Variants of an antibody Fv against the sulfur carrier ThiS

The starting design was an antibody Fv modelled against the strands and C-terminal tail of the thiamine biosynthesis protein ThiS from Verrucomicrobiales. All structures and binding changes described here were computed by a prediction model, and none was measured in the lab.

Target sequence: MTIILNGAPAQTSASTVSELLDELGLADKPVIVEHNQAALLKTEHQSASITENDQLEVITLAAGG

Starting design: VH: EVQLVESGGGLVQPGGSLRLSCAASGFDLDDSLMNWVRQAPGKGLEWVSWILPKLNTIYYADSVKGRFTISRDNAKNSLSLQMNSLRDEDTAVYYCAREPIEGSPNDKVVWGQGTTVTVSS VL: DIQMTQSPSSVSASVGDRVTITCRASQGISDNLAWYQQKPGKAPKFLIYAASNLASGVPSRFSGSGSGTDFTLTISSLQPEDFATYYCLQIWDTPFTFGGGTKVEIK

In silico complex, binder last:
């Protein structure tokens, strides 16, 4: 399916936000996910369904130093 | 080079309002998760609010939700916290803090020196 | 919300001692834990990110370890400038939460 990921069209086979994060290699990363402009708790990622043309922003915190 | 400076703290009566400001230099606010964190006298640190870049998604701690408003002015490179309906338990030093995000040209975690808010009758 | 429990709440130690501080998360947070140092009247100073990586300019006597729920900050040989309060912070899930702090005092 096609989604808008971080402002650009993307193809995904993921059906949930959790699966999308696995696809992106971000399952263990400190991320904040906005799904259609709503921020999700980590516990919501497994049940948040993705549908065609959903808008997703995946923000990864990059502490460094 | 990277610096945050808070201002706007002071003494206010319960039910009053204050607006805190945080001036940023050495980085752009819209490459960062920007935060307000507070510390009551003799107590630990408490995360109050944050604002994401891009879509400006905002979080508030339950203790301040509906009373505080975080905002970002990219033209002035400043962060604000409008505090309304202040209570005694809002007395604290308020810190502005930067958490960098992936893709940011600057990867520094930065805290300001803090500004003191005292809510007292 | 993820609860962060620090222990001990305080420790008395001498210069040169090895000091160990623990932080326990109420659920798994992978390695998404930071450590901060705070001296009276000062802002928190960033020490460690991703459980074990030293922030820039932090002396090598500081080290962090752990993953999942149990994390440790170690100061291998305590120096006079290390007397401070230490906080852990989880950045795994919103709201981000601090531990209650551990005060390191001169014996």
């Amino acid at each position: 399916m096609t989604i808008i990921l971080n402002g650009a069209p993307a193809q995904t086979s993921a059906s949930t936000v959790s699966e999308l994060l696995d696809e992106l290699g971000l399952a263990d990363k400190p991320v904040i996910v906005e799904h259609n402009q709503a921020a999700l708790l980590k516990t919501e990622h497994q049940s948040a369904s993705i549908t065609e043309n959903d808008q997703l922003e995946v923000i990864t915190l990059a502490a460094g130093g | 080079e990277v610096q945050l400076v808070e201002s706007g703290g002071g003494l206010v009566q319960p039910g009053g309002s204050l607006r805190l400001s945080c001036a940023a230099s050495g980085f752009d606010l819209d490459d960062s998760l920007m935060n307000w964190v507070r510390q009551a006298p003799g107590k630990g640190l408490e995360w109050v609010s944050w604002i994401l870049p891009k879509l400006n998604t905002i979080y508030y701690a339950d203790s301040v939700k509906g009373r505080f408003t975080i905002s970002r002015d990219n033209a002035k490179n400043s962060l604000s916290l409008q505090m309304n309906s202040l209570r005694d338990e809002d007395t604290a030093v308020y810190y502005c803090a930067r958490e960098p995000i992936e893709g940011s040209p600057n990867d520094k975690v930065v805290w300001g020196q803090g500004t003191t808010v005292t809510v007292s009758s | 919300d993820i609860q962060m429990t620090q222990s001990p709440s305080s420790v008395s130690a001498s210069v040169g001692d090895r000091v160990t501080i623990t932080c326990r998360a109420s659920q798994g947070i992978s390695d998404n834990l930071a450590w901060y140092q705070q001296k009276p009247g000062k802002a928190p100073k960033f020490l460690i990110y991703a459980a074990s990586n030293l922030a820039s300019g932090v002396p090598s006597r500081f080290s962090g370890s752990g993953s999942g729920t149990d994390f440790t900050l170690t100061i291998s040989s305590l120096q006079p400038e290390d007397f401070a309060t230490y906080y852990c912070l989880q950045i795994w899930d919103t709201p981000f939460t601090f531990g209650g702090g551990t005060k390191v005092e001169i014996k």

Numbering runs sequentially along each chain. Antibody residues carry VH or VL, and residues without a chain label belong to ThiS.

At the center of the site, VH L33, VH W50 and VH L52 gathered around target I32, while VH L33, VL I91 and VL F96 surrounded L61. CDR-H3 followed the tail, making main-chain hydrogen bonds with T60, A62 and G64. The light-chain loops covered D28, P30 and K42.

In trial 1, VH T57S left the modelled interface essentially unchanged. Serine kept both the hydrogen bond and the packing that threonine had made with target E34, suggesting that the hydroxyl was enough at this CDR-H2 position. The starting design remained the parent.

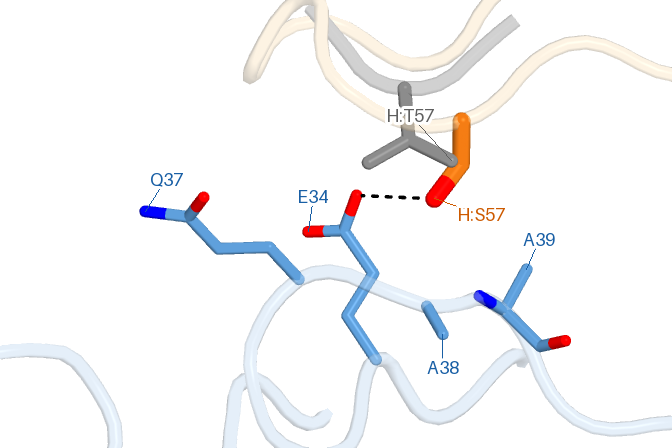
VH T57S near target E34, Q37 and A39, with the old side chain gray, the new one orange and target residues blue. In every panel, a dashed line is a polar contact in that particular model; only those that persist from model to model count as bonds in the text.

Trial 2, VL F96T, was predicted to diminish binding. The CDR-L3 phenylalanine had rested against target L61, and the threonine could not be placed reliably. A small polar side chain probably covered the leucine less well, although the uncertain geometry limits that reading.

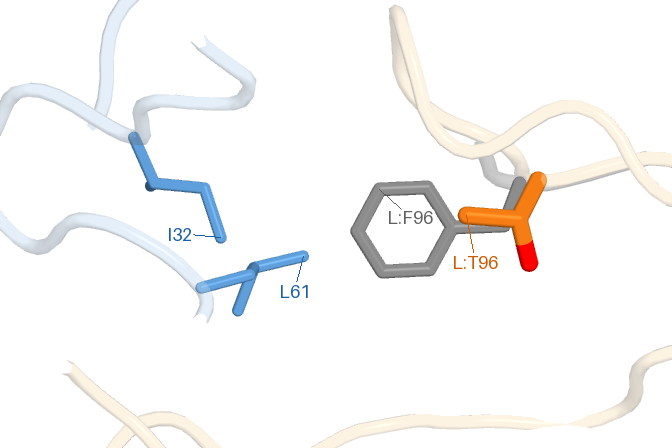
VL F96T with target I32 and L61.

With VL S30Y in trial 3, the modelled interface improved. Serine in CDR-L1 had only grazed target D28, whereas tyrosine lay against it, plausibly giving this loop a broader surface to rest on. Elsewhere, VH Y59 picked up a contact with L41. This variant became the parent.

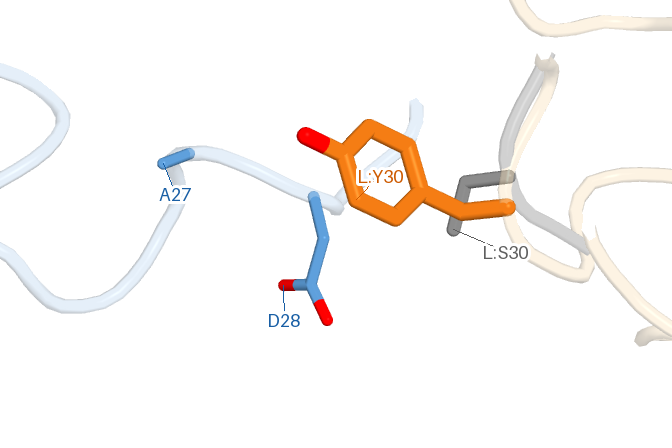
VL S30Y beside target A27 and D28.

Trial 4 made VL Y30G, which the calculation disfavored. Glycine had no lasting contact with the target, and the hydrogen bond from VL N32 to the D28 backbone also disappeared. Removing the ring, and perhaps loosening CDR-L1, seemed to release this edge of the site.

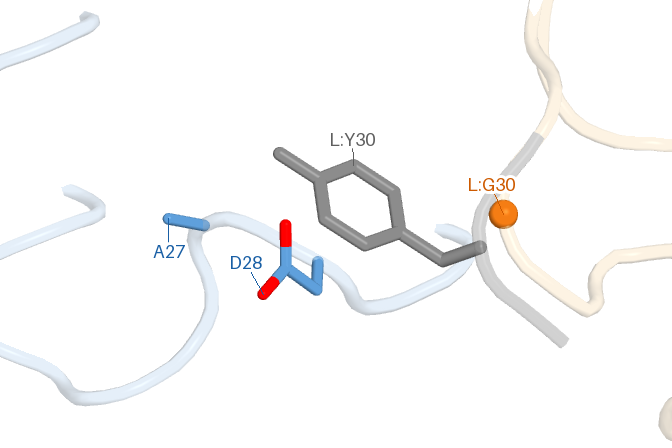
VL Y30G beside target A27 and D28.

VH V109Q, in trial 5, was computed to be unfavorable. The CDR-H3 valine had touched target A63, a natural partner for a compact nonpolar group, and the longer, polar glutamine found no steady contact. VH P53 gained I59, but other VH contacts with I32, E34 and L41 were lost, so the cost may have extended beyond the tail.

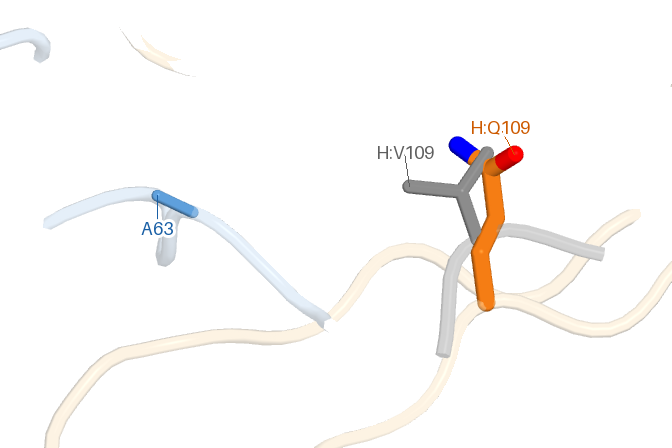
VH V109Q next to target A63.

Trial 6, VH I58T, was predicted to boost binding. Neither residue at this CDR-H2 position made a persistent contact with ThiS, so direct contacts do not explain the result. VH P53 came to rest on target I59, hinting at a loop adjustment, though that contact had also appeared in the unfavorable trial 5. The substitution was carried forward alongside VL S30Y.

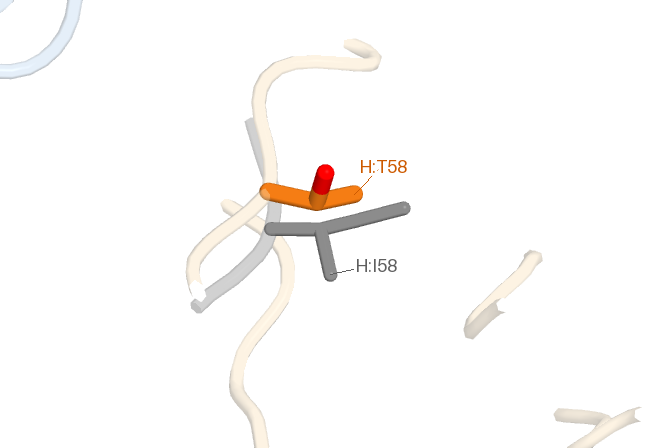
VH I58T, with no target residue near enough to be drawn.

Trial 7 combined VH I101L with VH D107L, and the pair was computed to be about neutral. In CDR-H3, VH L101 kept the contact with target I59 and added L61. VH L107 leaned on G65 but gave up the aspartate's main-chain hydrogen bonds to G64 and G65, and CDR-H2 lost contacts with I59 and E57. Gains and losses may have cancelled, and the parent was retained.

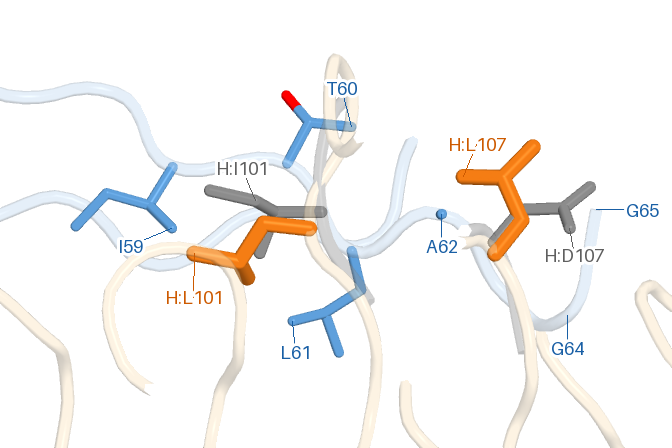
VH I101L and VH D107L along target I59 to A62, G64 and G65.

Trial 8 paired VH E99Q with VH D107L and was favored by the calculation. The glutamate had only brushed target L61 and A63. Glutamine packed against L61 and hydrogen-bonded to the A62 backbone, and its amide offers a donor that a carboxylate lacks. VH L107 held the main-chain bond to G64, though not to G65, and took over A63 from VH P100 and VH V109. Removing two negative charges beside a largely nonpolar tail makes chemical sense, but neither substitution was tested alone. Both entered the parent.

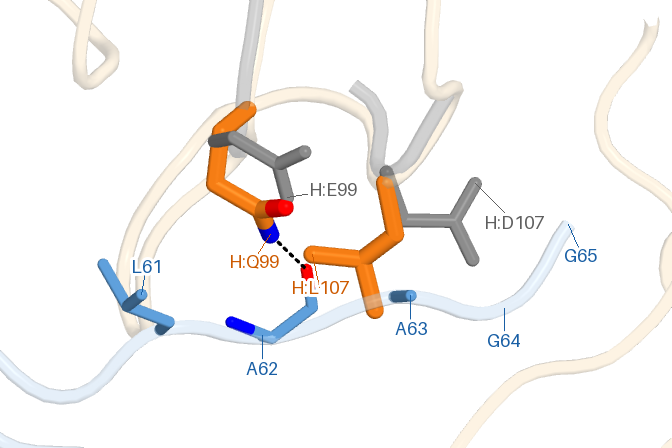
VH E99Q and VH D107L along target L61 to G65.

In trial 9, VH Q99R with VL D93N, the modelled interface deteriorated sharply. Arginine reproduced the glutamine's contacts with target L61 and A62, while the CDR-L3 asparagine stayed against K42 but lost the hydrogen bond to its backbone. A few new packing contacts elsewhere did not compensate. A bulky cation beside L61 could have been responsible, as could the loss of a bond and a negative charge near K42.

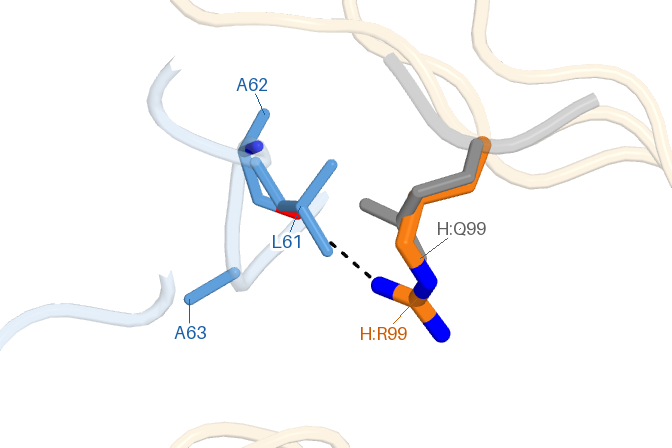
VH Q99R with target L61, A62 and A63.

Trial 10, VH Y59R, was expected to make little difference. Tyrosine in CDR-H2 had lain against target L41, and arginine instead contacted A39 and hydrogen-bonded to its backbone. This looked like an even exchange, and it was not kept.

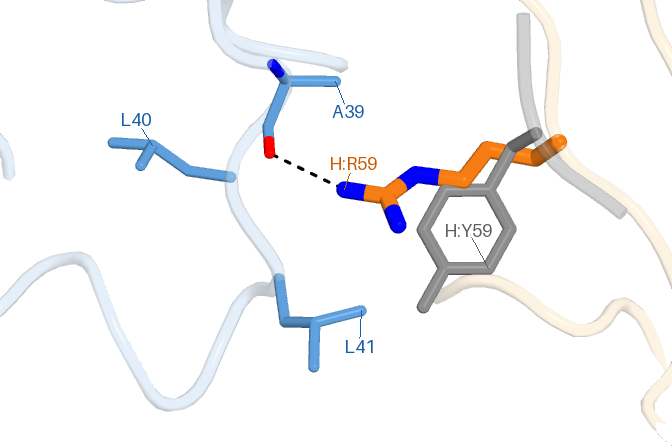
VH Y59R near target A39, L40 and L41.

The substitution in trial 11, VH L107S, was expected to hurt binding. Serine only skimmed target G64 and G65, losing both the packing on A63 and the main-chain bond to G64. The leucine side chain may therefore have helped hold its own backbone in register with the tail.

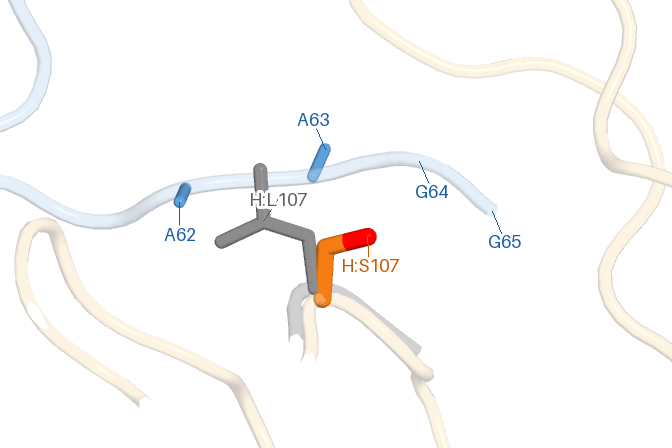
VH L107S along target A62 to G65.

Trial 12 introduced VH I101L and VH L107Y, which together were computed to be unfavorable. VH L101 touched target I59 and L61 just as isoleucine had. The tyrosine, however, shifted to A62 and abandoned A63 and the G64 bond, suggesting that a large ring fitted the leucine's place poorly. VH L55 also lost E57.

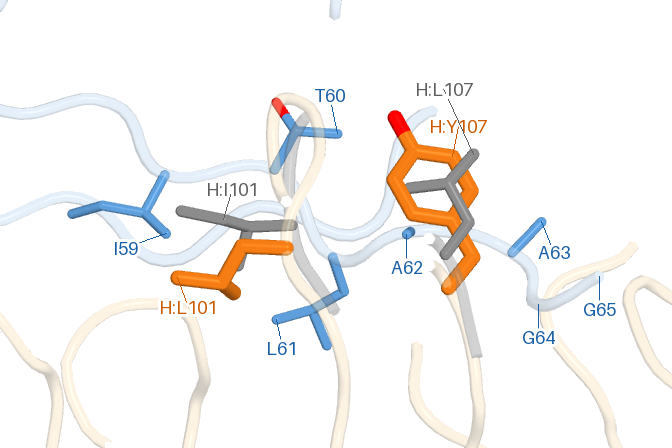
VH I101L and VH L107Y along target I59 to G65.

For trial 13, VH I101L with VH L107K, the prediction was diminished binding. VH L101 again preserved its contacts, and VH L55 again left target E57. Lysine made only glancing contact with A62, G64 and G65. Like serine and tyrosine, it kept neither the A63 packing nor the G64 bond, a plausible common cause.

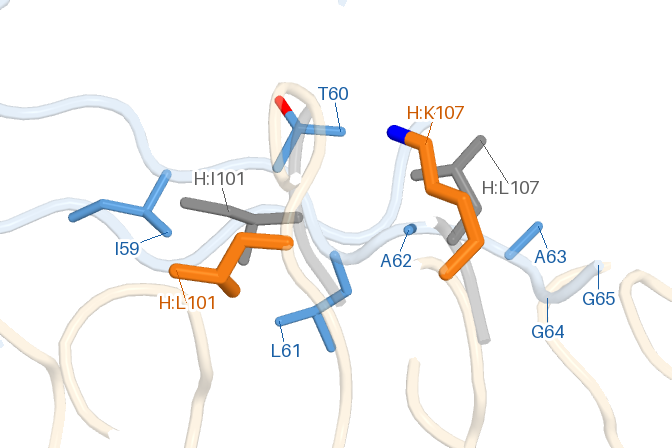
VH I101L and VH L107K along target I59 to G65.

VL Y30K, in trial 14, was disfavored by the calculation. Lysine still lay against target D28 and even formed a salt bridge with it, while VH L52 lost I59. Exposed ion pairs often yield little because both partners must shed water, and this one apparently could not replace the ring.

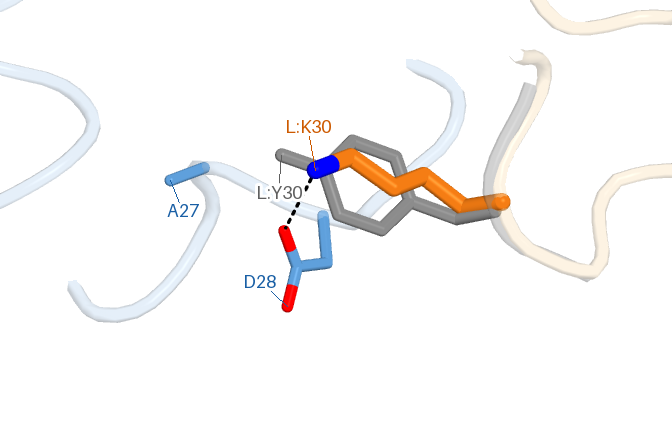
VL Y30K beside target A27 and D28.

Trial 15 brought VH P53Q together with VL Y30W and left predicted binding about where it was. Tryptophan covered target D28 as tyrosine had, consistent with a preference for a broad ring. In CDR-H2, glutamine lost the proline's contact with I59, but VH K54 and VH L55 moved onto that residue. Some packing on I32, A39 and L61 was also lost. The two substitutions could have offset each other, and neither was adopted.

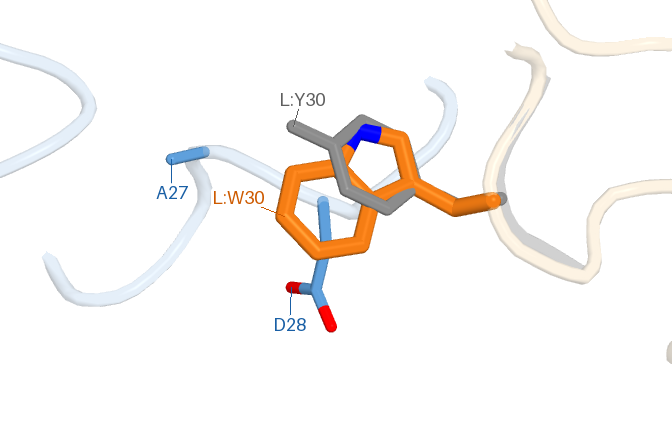
VL Y30W beside target A27 and D28.

Trial 16, VH L52D with VL Y30H, was computed to be strongly unfavorable. Histidine maintained the contact with target D28. The CDR-H2 leucine had spanned I32 and I59, whereas aspartate kept only I59 and put a negative charge close to E34. Repulsion and lost hydrophobic cover are the likelier explanation, although a contribution from the histidine cannot be excluded.

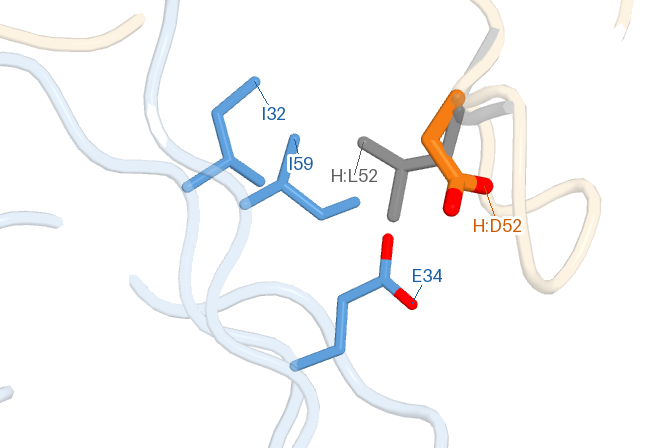
VH L52D among target I32, E34 and I59.

In trial 17, VH I101L alone produced no appreciable change in the modelled interface. Both isomers contacted target I59 and L61, while VH L52 gained E34 and VH L55 lost E57. The parent stayed, and this neutral result points to the VH L107 substitutions as the liabilities in trials 12 and 13.

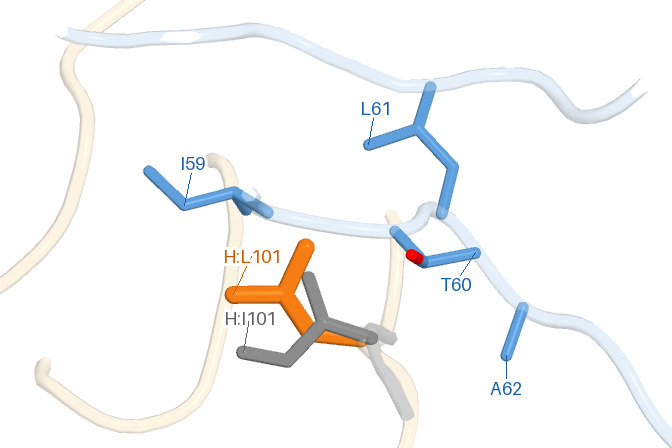
VH I101L with target I59, T60, L61 and A62.

The best design overall was the variant from trial 8, carrying VL S30Y, VH I58T, VH E99Q and VH D107L. Its predicted binding was far better than that of the starting design, with moderate confidence in the modelled interface.

Final design: VH: EVQLVESGGGLVQPGGSLRLSCAASGFDLDDSLMNWVRQAPGKGLEWVSWILPKLNTTYYADSVKGRFTISRDNAKNSLSLQMNSLRDEDTAVYYCARQPIEGSPNLKVVWGQGTTVTVSS VL: DIQMTQSPSSVSASVGDRVTITCRASQGIYDNLAWYQQKPGKAPKFLIYAASNLASGVPSRFSGSGSGTDFTLTISSLQPEDFATYYCLQIWDTPFTFGGGTKVEIK

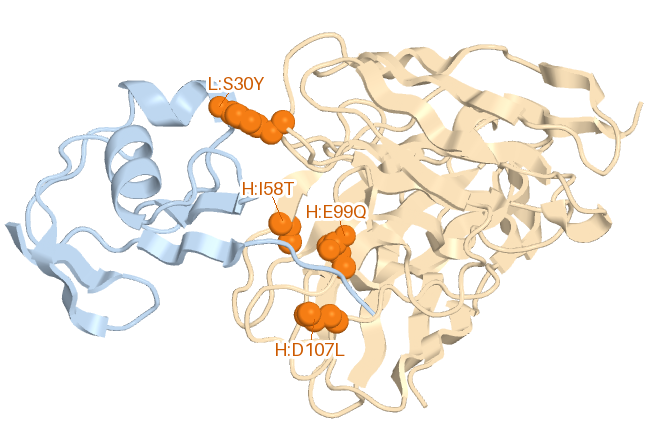
The final complex, with ThiS pale blue, the Fv pale orange and side chains that differ from the start as orange spheres.

Taken together, the predictions favor a binder that covers target I32, I59 and L61 with nonpolar side chains and pairs its CDR-H3 backbone with T60, A62 and G64. The cover came from VH L33, VH W50, VH L52, VL I91 and VL F96, with either isoleucine or leucine at VH 101. Along the tail, they favor a neutral amide at VH 99 combined with leucine at VH 107. At the edges, they favor a large aromatic at VL 30 against D28, and possibly VL D93 against K42. Threonine was preferred to isoleucine at VH 58 for no evident reason, while VH 57 tolerated serine and VH 59 arginine.

The calculations argue against glycine or lysine at VL 30, threonine at VL 96, glutamine at VH 109, and serine, tyrosine or lysine at VH 107. The largest predicted losses came with an acid at VH 52 near E34 and an arginine at VH 99 beside L61, so both are best avoided, although each was seen only alongside a second substitution.